The starting design is an antibody Fv that sits across an acidic helix and a neighboring strand of its target, a colicin from Pseudomonadota.

Target: MANLPDWLVACFRIALLGEIYCNVWAIAVGFDDRNKVLIRYYLDREPTDFDLESIEIVAVNFDALRGGQEVKEVAVQCVYSAVRMNELDPLSGFIFARREYGMNVIRLPNSNVTSE

Starting design: VH: DVQLQESGPSLVKPSQTLSLTCSVTGDSIISGHWSWIRKFPGNRLEYMGYVFKNGSIVYNPSLKSRISITRDTSKNQYYLDLNSVTTEDTATYYCANLGFKYWGQGTLVTVSA VL: DIVLTQSPATLSVTPGNSVSLSCRASQSVELFLHWYQQKSHESPRLLIKYASNPLSGIPSRFRGRGRGTRFRLSINSVETEDFGMYFCQQRSGTRYTFGGGTKLEIK

Computed backbone of the complex, before any changes:
Amino acid sequence: MANLPDWLVACFRIALLGEIYCNVWAIAVGFDDRNKVLIRYYLDREPTDFDLESIEIVAVNFDALRGGQEVKEVAVQCVYSAVRMNELDPLSGFIFARREYGMNVIRLPNSNVTSE
Amino acid sequence: DVQLQESGPSLVKPSQTLSLTCSVTGDSIISGHWSWIRKFPGNRLEYMGYVFKNGSIVYNPSLKSRISITRDTSKNQYYLDLNSVTTEDTATYYCANLGFKYWGQGTLVTVSA
Amino acid sequence: DIVLTQSPATLSVTPGNSVSLSCRASQSVELFLHWYQQKSHESPRLLIKYASNPLSGIPSRFRGRGRGTRFRLSINSVETEDFGMYFCQQRSGTRYTFGGGTKLEIK
């Protein structure tokens, strides 16, 4: 059971305001004992320049919002995935999942994707 | 089209504050993210910090004790203050948008006694 | 910080020949790597964003490749206006860093 600190979740709530768009189907955050943050977008398509630019903005918004909280590094990844939500690596926890339920997977017109 | 222009002194004495202005035309500074970069003699480039459209600021940690970036949305300008300069701060200073597609012409600032 | 190592430091080439410039990252930067050209007395010019995507107006002889820790900028049939400095930059986090540059000069 991965647990993100409450302060980190609160920061991402603010950093993501107005930044989530239809191709982002889940966002996972890793936070390790070295105080390294990894932000991962799971996308419904191969990453485009727009997706890469979008995650950069969220990362810097987060880094600006963390205040005095110790974060050694912030890194970003965009990954295309056609698998179900329960097969995605949650890292230290999801901070967004499309339909927030994680049970309905809506990928590109693709009947191989199933919800849980 | 977006244009950026640096302005400020070309010579600063050691221990003083280096202050530069970036004037932005062709876009509002509240619609974009803006940065300061410098290029040392010997061609080493260093980001200094950036200000985001929401007003948030991120500094290069190596400069954090000495740097201040601010903006004036009514003048469509943003600013760099670098305190306690030494000769090692001699560089060409650029303003640029965060994507580094639009750059100012650069201004050489020499720090010498 | 992520260190970007560019090699060679200087590359001498006769116009018309092709060259390849290297950028290596100390840890994975995924696709978050950009290439810049800087000619004497000019501001840097963004050539390639996200490893392989040229900006509008960049000649097709410039091509970027790579992912992770190893990246290359190729210039097919170098022209006289291509001489100058070339820098890579990574943006895989919030602490952007530049490589030390490769000087492309006439042989």

Binder residues carry H: or L: for the heavy or light chain, numbered sequentially along each; target residues have no prefix. The light chain makes most contacts, including salt bridges from L:K49 to E53 and L:R91 to E56, while the heavy chain rests on V60 and A64. All structures and binding effects here are computed, not measured.

## Design 1

The edits are S to P at position H:56, which grazes A64; K to R at L:49, the partner of E53; and Y to F at L:50, which lies against D49 and L52 and hydrogen-bonds to E56 and the E53 backbone. In the predictions, this appears to compromise binding severely. No reliable pose emerges. Losing the tyrosine hydroxyl is a plausible cause, though the edits aren't separated.

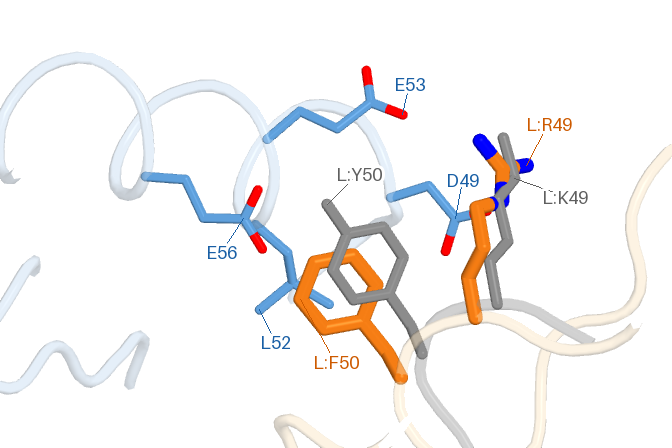
Y to F at L:50 and K to R at L:49, overlaid on the earlier pose near E53 and E56, with old side chains gray, new ones orange and target residues blue. Here and below, any dashes link polar atoms that lie close in one sampled model; a bond that most other predictions lack is treated as absent in the text.

## Design 2

Y to S at position L:50 replaces that same tyrosine, and T to N at L:94 changes a contact with A59, V60, D63 and V74. What the pair produces is much weaker predicted binding. The binder can't be placed with confidence; serine may be too small to cover the helix.

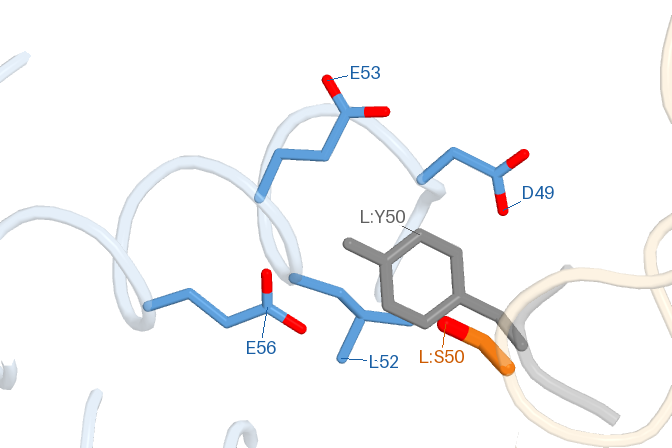
Y to S at L:50, overlaid on the earlier pose near D49, L52, E53 and E56.

## Design 3

H to F at position H:33 and L to F at H:98 replace residues that skim I57, while I to T at H:57 replaces one skimming A64. Versus the running best, still the start, this variant is predicted to be much the stronger binder, and it carries forward. Both rings pack against I57 and V60, H:F98 also reaches E56, and H:T57 stays peripheral. Covering the helix's hydrophobic patch probably explains the gain.

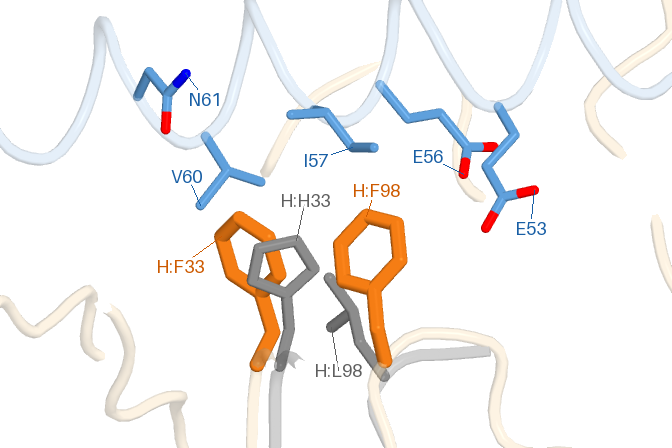
L to F at H:98 and H to F at H:33, beside E56, I57 and V60.

## Design 4

Next come S to F at position L:92, whose backbone hydrogen-bonds to V76, and G to T at L:93, which brushes V74 through V76. Together they are expected to raise affinity, and both are kept. L:F92 retains the backbone bond and lies against A75 and V76, while L:T93 meets E73 and A75. Fuller coverage of the strand likely helps.

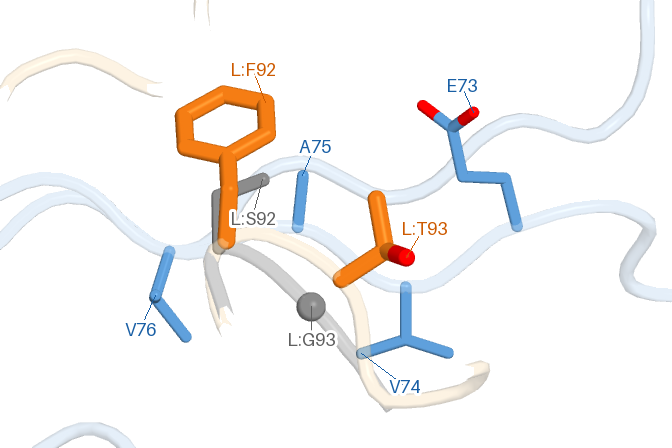
S to F at L:92 and G to T at L:93, along E73 through V76.

## Design 5

N to H at position L:53 changes a hydrogen-bond partner of D49, and T to V at L:93 changes the contact with E73 and A75. As modelled, the pair appears neutral, so design 4 stays. Histidine keeps the bond, and valine keeps the packing while adding V74, suggesting the threonine hydroxyl is dispensable.

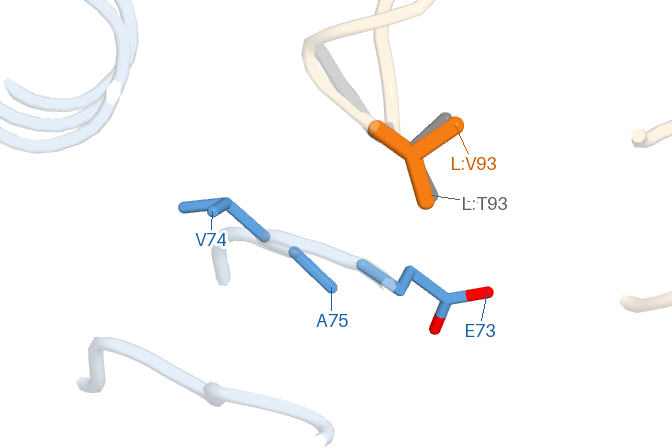
T to V at L:93, beside E73, V74 and A75.

## Design 6

This combines S to I at position H:56, near A64; F to L at L:32, which contacts L52, I55, E56 and V76; and T to S at L:94, which rests on A59, V60 and V74. The computed result is far weaker binding. H:I56 gains A64, but L:L32 loses L52 and I55. L:S94 keeps its hydrogen bonds without the packing, so threonine's methyl may matter.

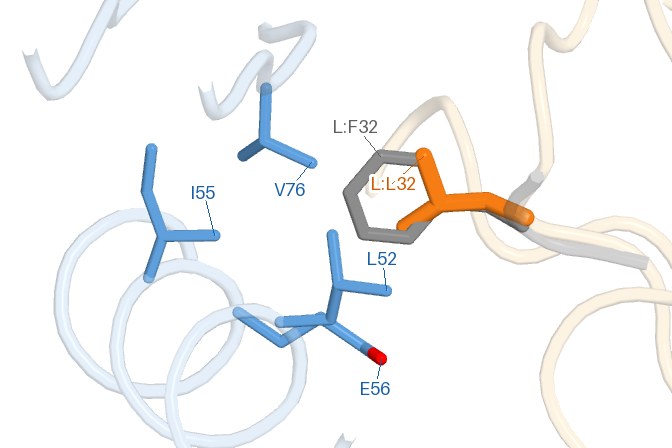
F to L at L:32, among L52, I55, E56 and V76.

## Design 7

F to L at position L:32 returns, with F to I at L:92, the ring on A75 and V76. Versus the running best, this is predicted to bind about equally well, and it isn't adopted. Leucine touches L52 and E56, while isoleucine keeps only the backbone bond. This tolerance points toward H:56 or L:94 as the trouble in design 6.

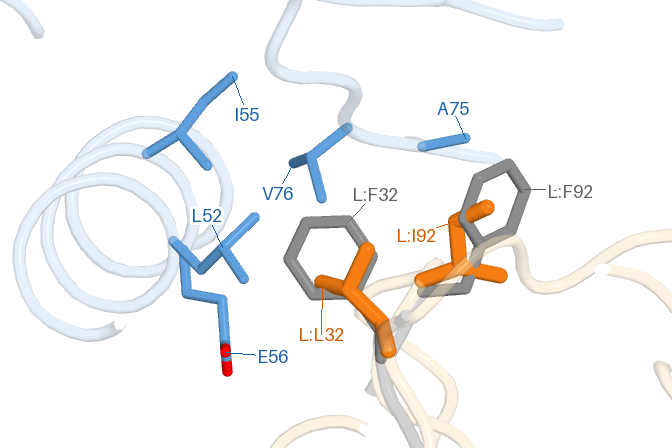
F to L at L:32 and F to I at L:92, near L52, E56, A75 and V76.

## Design 8

The edits are T to Y at position L:93, which sits on E73 and A75, and R to Q at L:95, which grazes K72. They are expected to lower affinity sharply. Tyrosine keeps the packing and adds a hydrogen bond to E73, glutamine still grazes K72, and H:F98 loses V60. These contacts don't readily explain so large a drop.

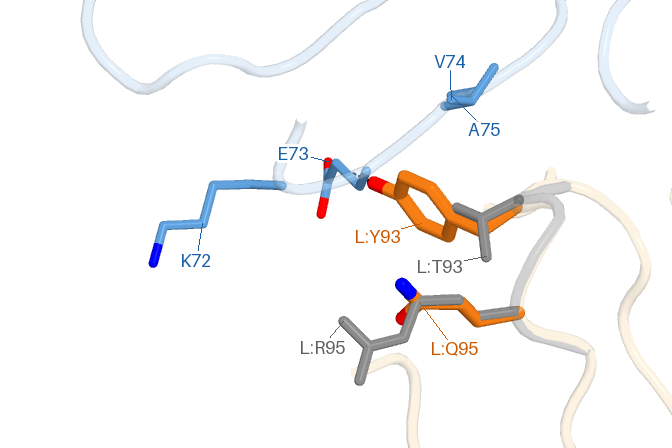
T to Y at L:93 and R to Q at L:95, along K72 through A75.

## Design 9

F to P at position L:32 replaces the ring spanning helix and strand, alongside R to H at L:95, near K72. In the model, this appears to compromise binding. Neither new residue holds a stable contact, and L:Y50 loses its packing against E56. The vacated space could be responsible, as could removing positive charge near an acidic target.

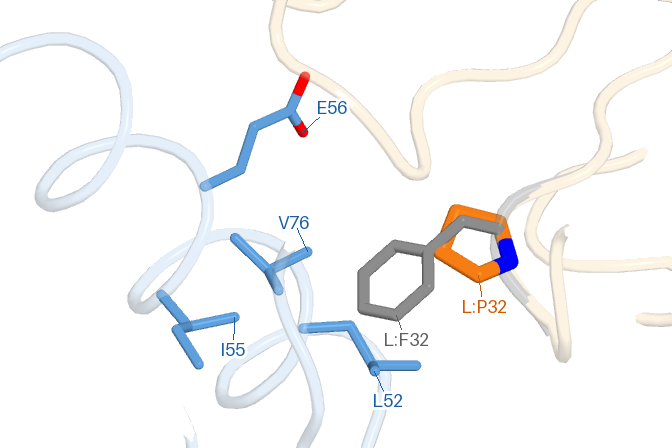
F to P at L:32, beside L52, I55, E56 and V76.

## Design 10

Y to M at position L:50 replaces the tyrosine bonded to E53 and E56, and F to W at L:92 enlarges the ring on A75 and V76. What they produce is much weaker predicted binding, with no dependable pose. Tryptophan might crowd the strand, but losing L:Y50 is the thread shared with designs 1 and 2.

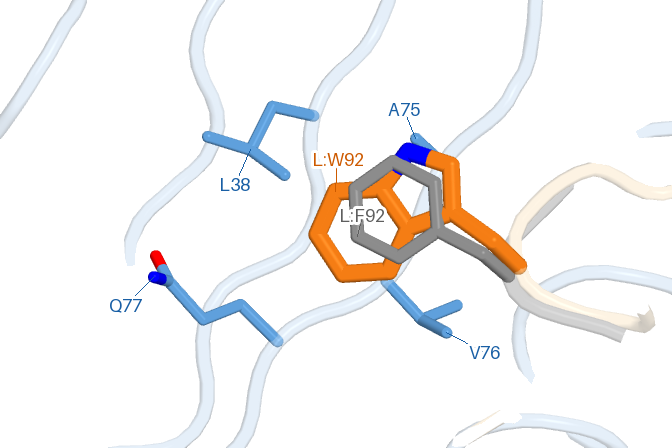
F to W at L:92, with L38, A75, V76 and Q77.

## Design 11

F to N at position H:52 removes a ring from V60 and A64, while F to Y at L:32 adds a hydroxyl beside L52. Against the running best, this is probably an equally good binder by prediction, so design 4 remains. Asparagine only skims A64; tyrosine loses I55 but hydrogen-bonds to the L52 backbone. The effects may be small or may cancel.

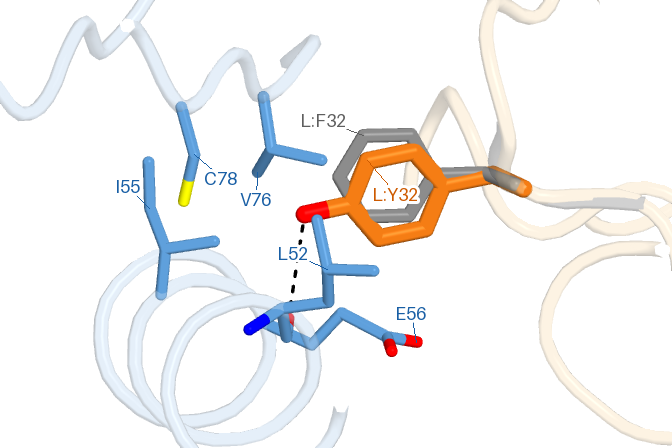
F to Y at L:32, among L52, I55, E56 and V76.

## Design 12

F to H at position H:33 reverts a contact with V60, and E to D at L:30 shortens the hydrogen-bond partner of Q77. The pair is expected to leave affinity about intact, and isn't kept. Both residues lose steady contact, suggesting neither interaction is essential.

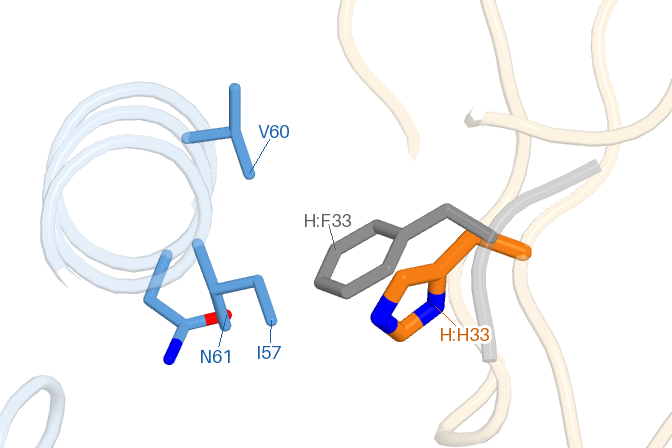
F to H at H:33, near I57, V60 and N61.

## Design 13

Here the edits are F to Q at position H:52, on V60 and A64, and N to Y at L:53, bonded to D49. Computationally they appear neutral, leaving the running best unchanged. Glutamine retains A64, and tyrosine lies against T48 and D49, perhaps making up for the lost hydrogen bond.

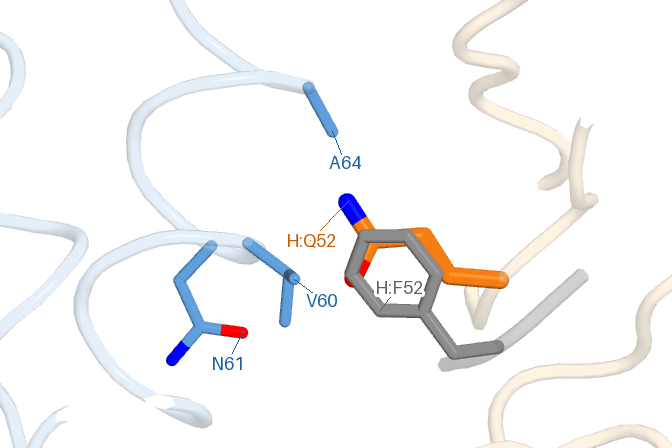
F to Q at H:52, beside V60, N61 and A64.

## Design 14

F to V at position H:33, on V60, accompanies T to W at H:57, which brushes A64. The result is essentially unaltered predicted binding, and neither is retained. Neither new side chain holds a contact. By inference, H:F98 may supply most of design 3's gain, though it is never tested alone.

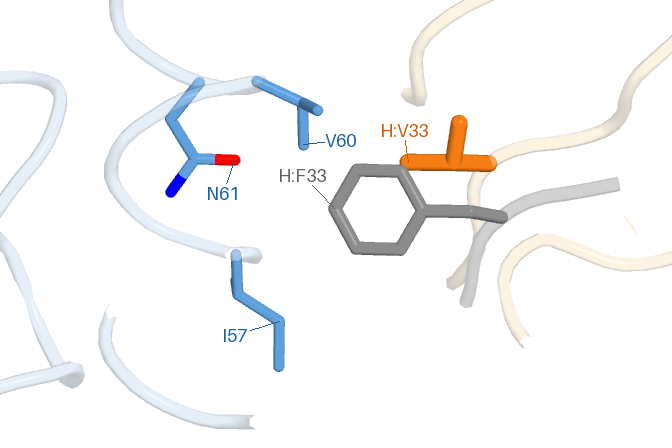
F to V at H:33, near I57, V60 and N61.

## Design 15

Y to V at position H:50 shrinks a heavy-chain residue resting on V60, and L to P at L:31 replaces one with no lasting contact in the running best. These edits are expected to raise affinity, and both carry forward. Proline packs against L52, valine only grazes V60, and L:E30 lets go of Q77. Proline may steady its loop against the helix, but either edit could be responsible.

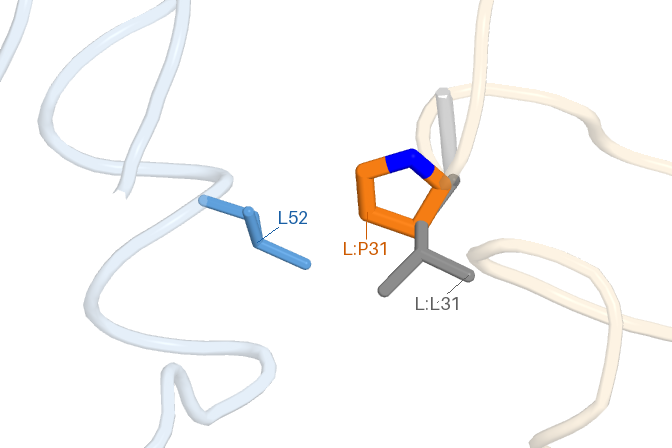
L to P at L:31, beside L52.

## The resulting binder

Design 15 is the overall best, predicted to bind far better than the start. It combines the edits of designs 3, 4 and 15.

Final design: VH: DVQLQESGPSLVKPSQTLSLTCSVTGDSIISGFWSWIRKFPGNRLEYMGVVFKNGSTVYNPSLKSRISITRDTSKNQYYLDLNSVTTEDTATYYCANFGFKYWGQGTLVTVSA VL: DIVLTQSPATLSVTPGNSVSLSCRASQSVEPFLHWYQQKSHESPRLLIKYASNPLSGIPSRFRGRGRGTRFRLSINSVETEDFGMYFCQQRFTTRYTFGGGTKLEIK

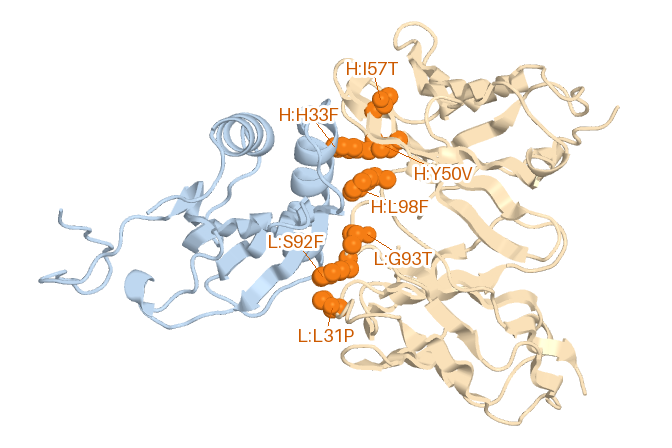
The final complex, with the target pale blue, the binder pale orange and side chains that differ from the start as orange spheres.

On the acidic part of the helix, the predictions favor tyrosine at L:50, which supplies both packing and hydrogen bonds, with positive charges at L:49 and L:91. They favor hydrophobic cover over I57 and V60, most likely from phenylalanine at H:98, and a sizable aromatic or aliphatic side chain at L:32. Along the strand, they favor backbone hydrogen bonds from L:92 and L:94, a hydrophobic residue at L:92, threonine or valine at L:93, and threonine at L:94. Proline at L:31 and valine at H:50 are favored as a pair.

H:33, H:52, H:57, L:30 and L:53 look tolerant. The clearest thing to avoid is replacing L:Y50. Proline at L:32 and edits at H:56, L:94 or L:95 also deserve caution, since they appear only in designs predicted to be weaker, though always alongside other edits.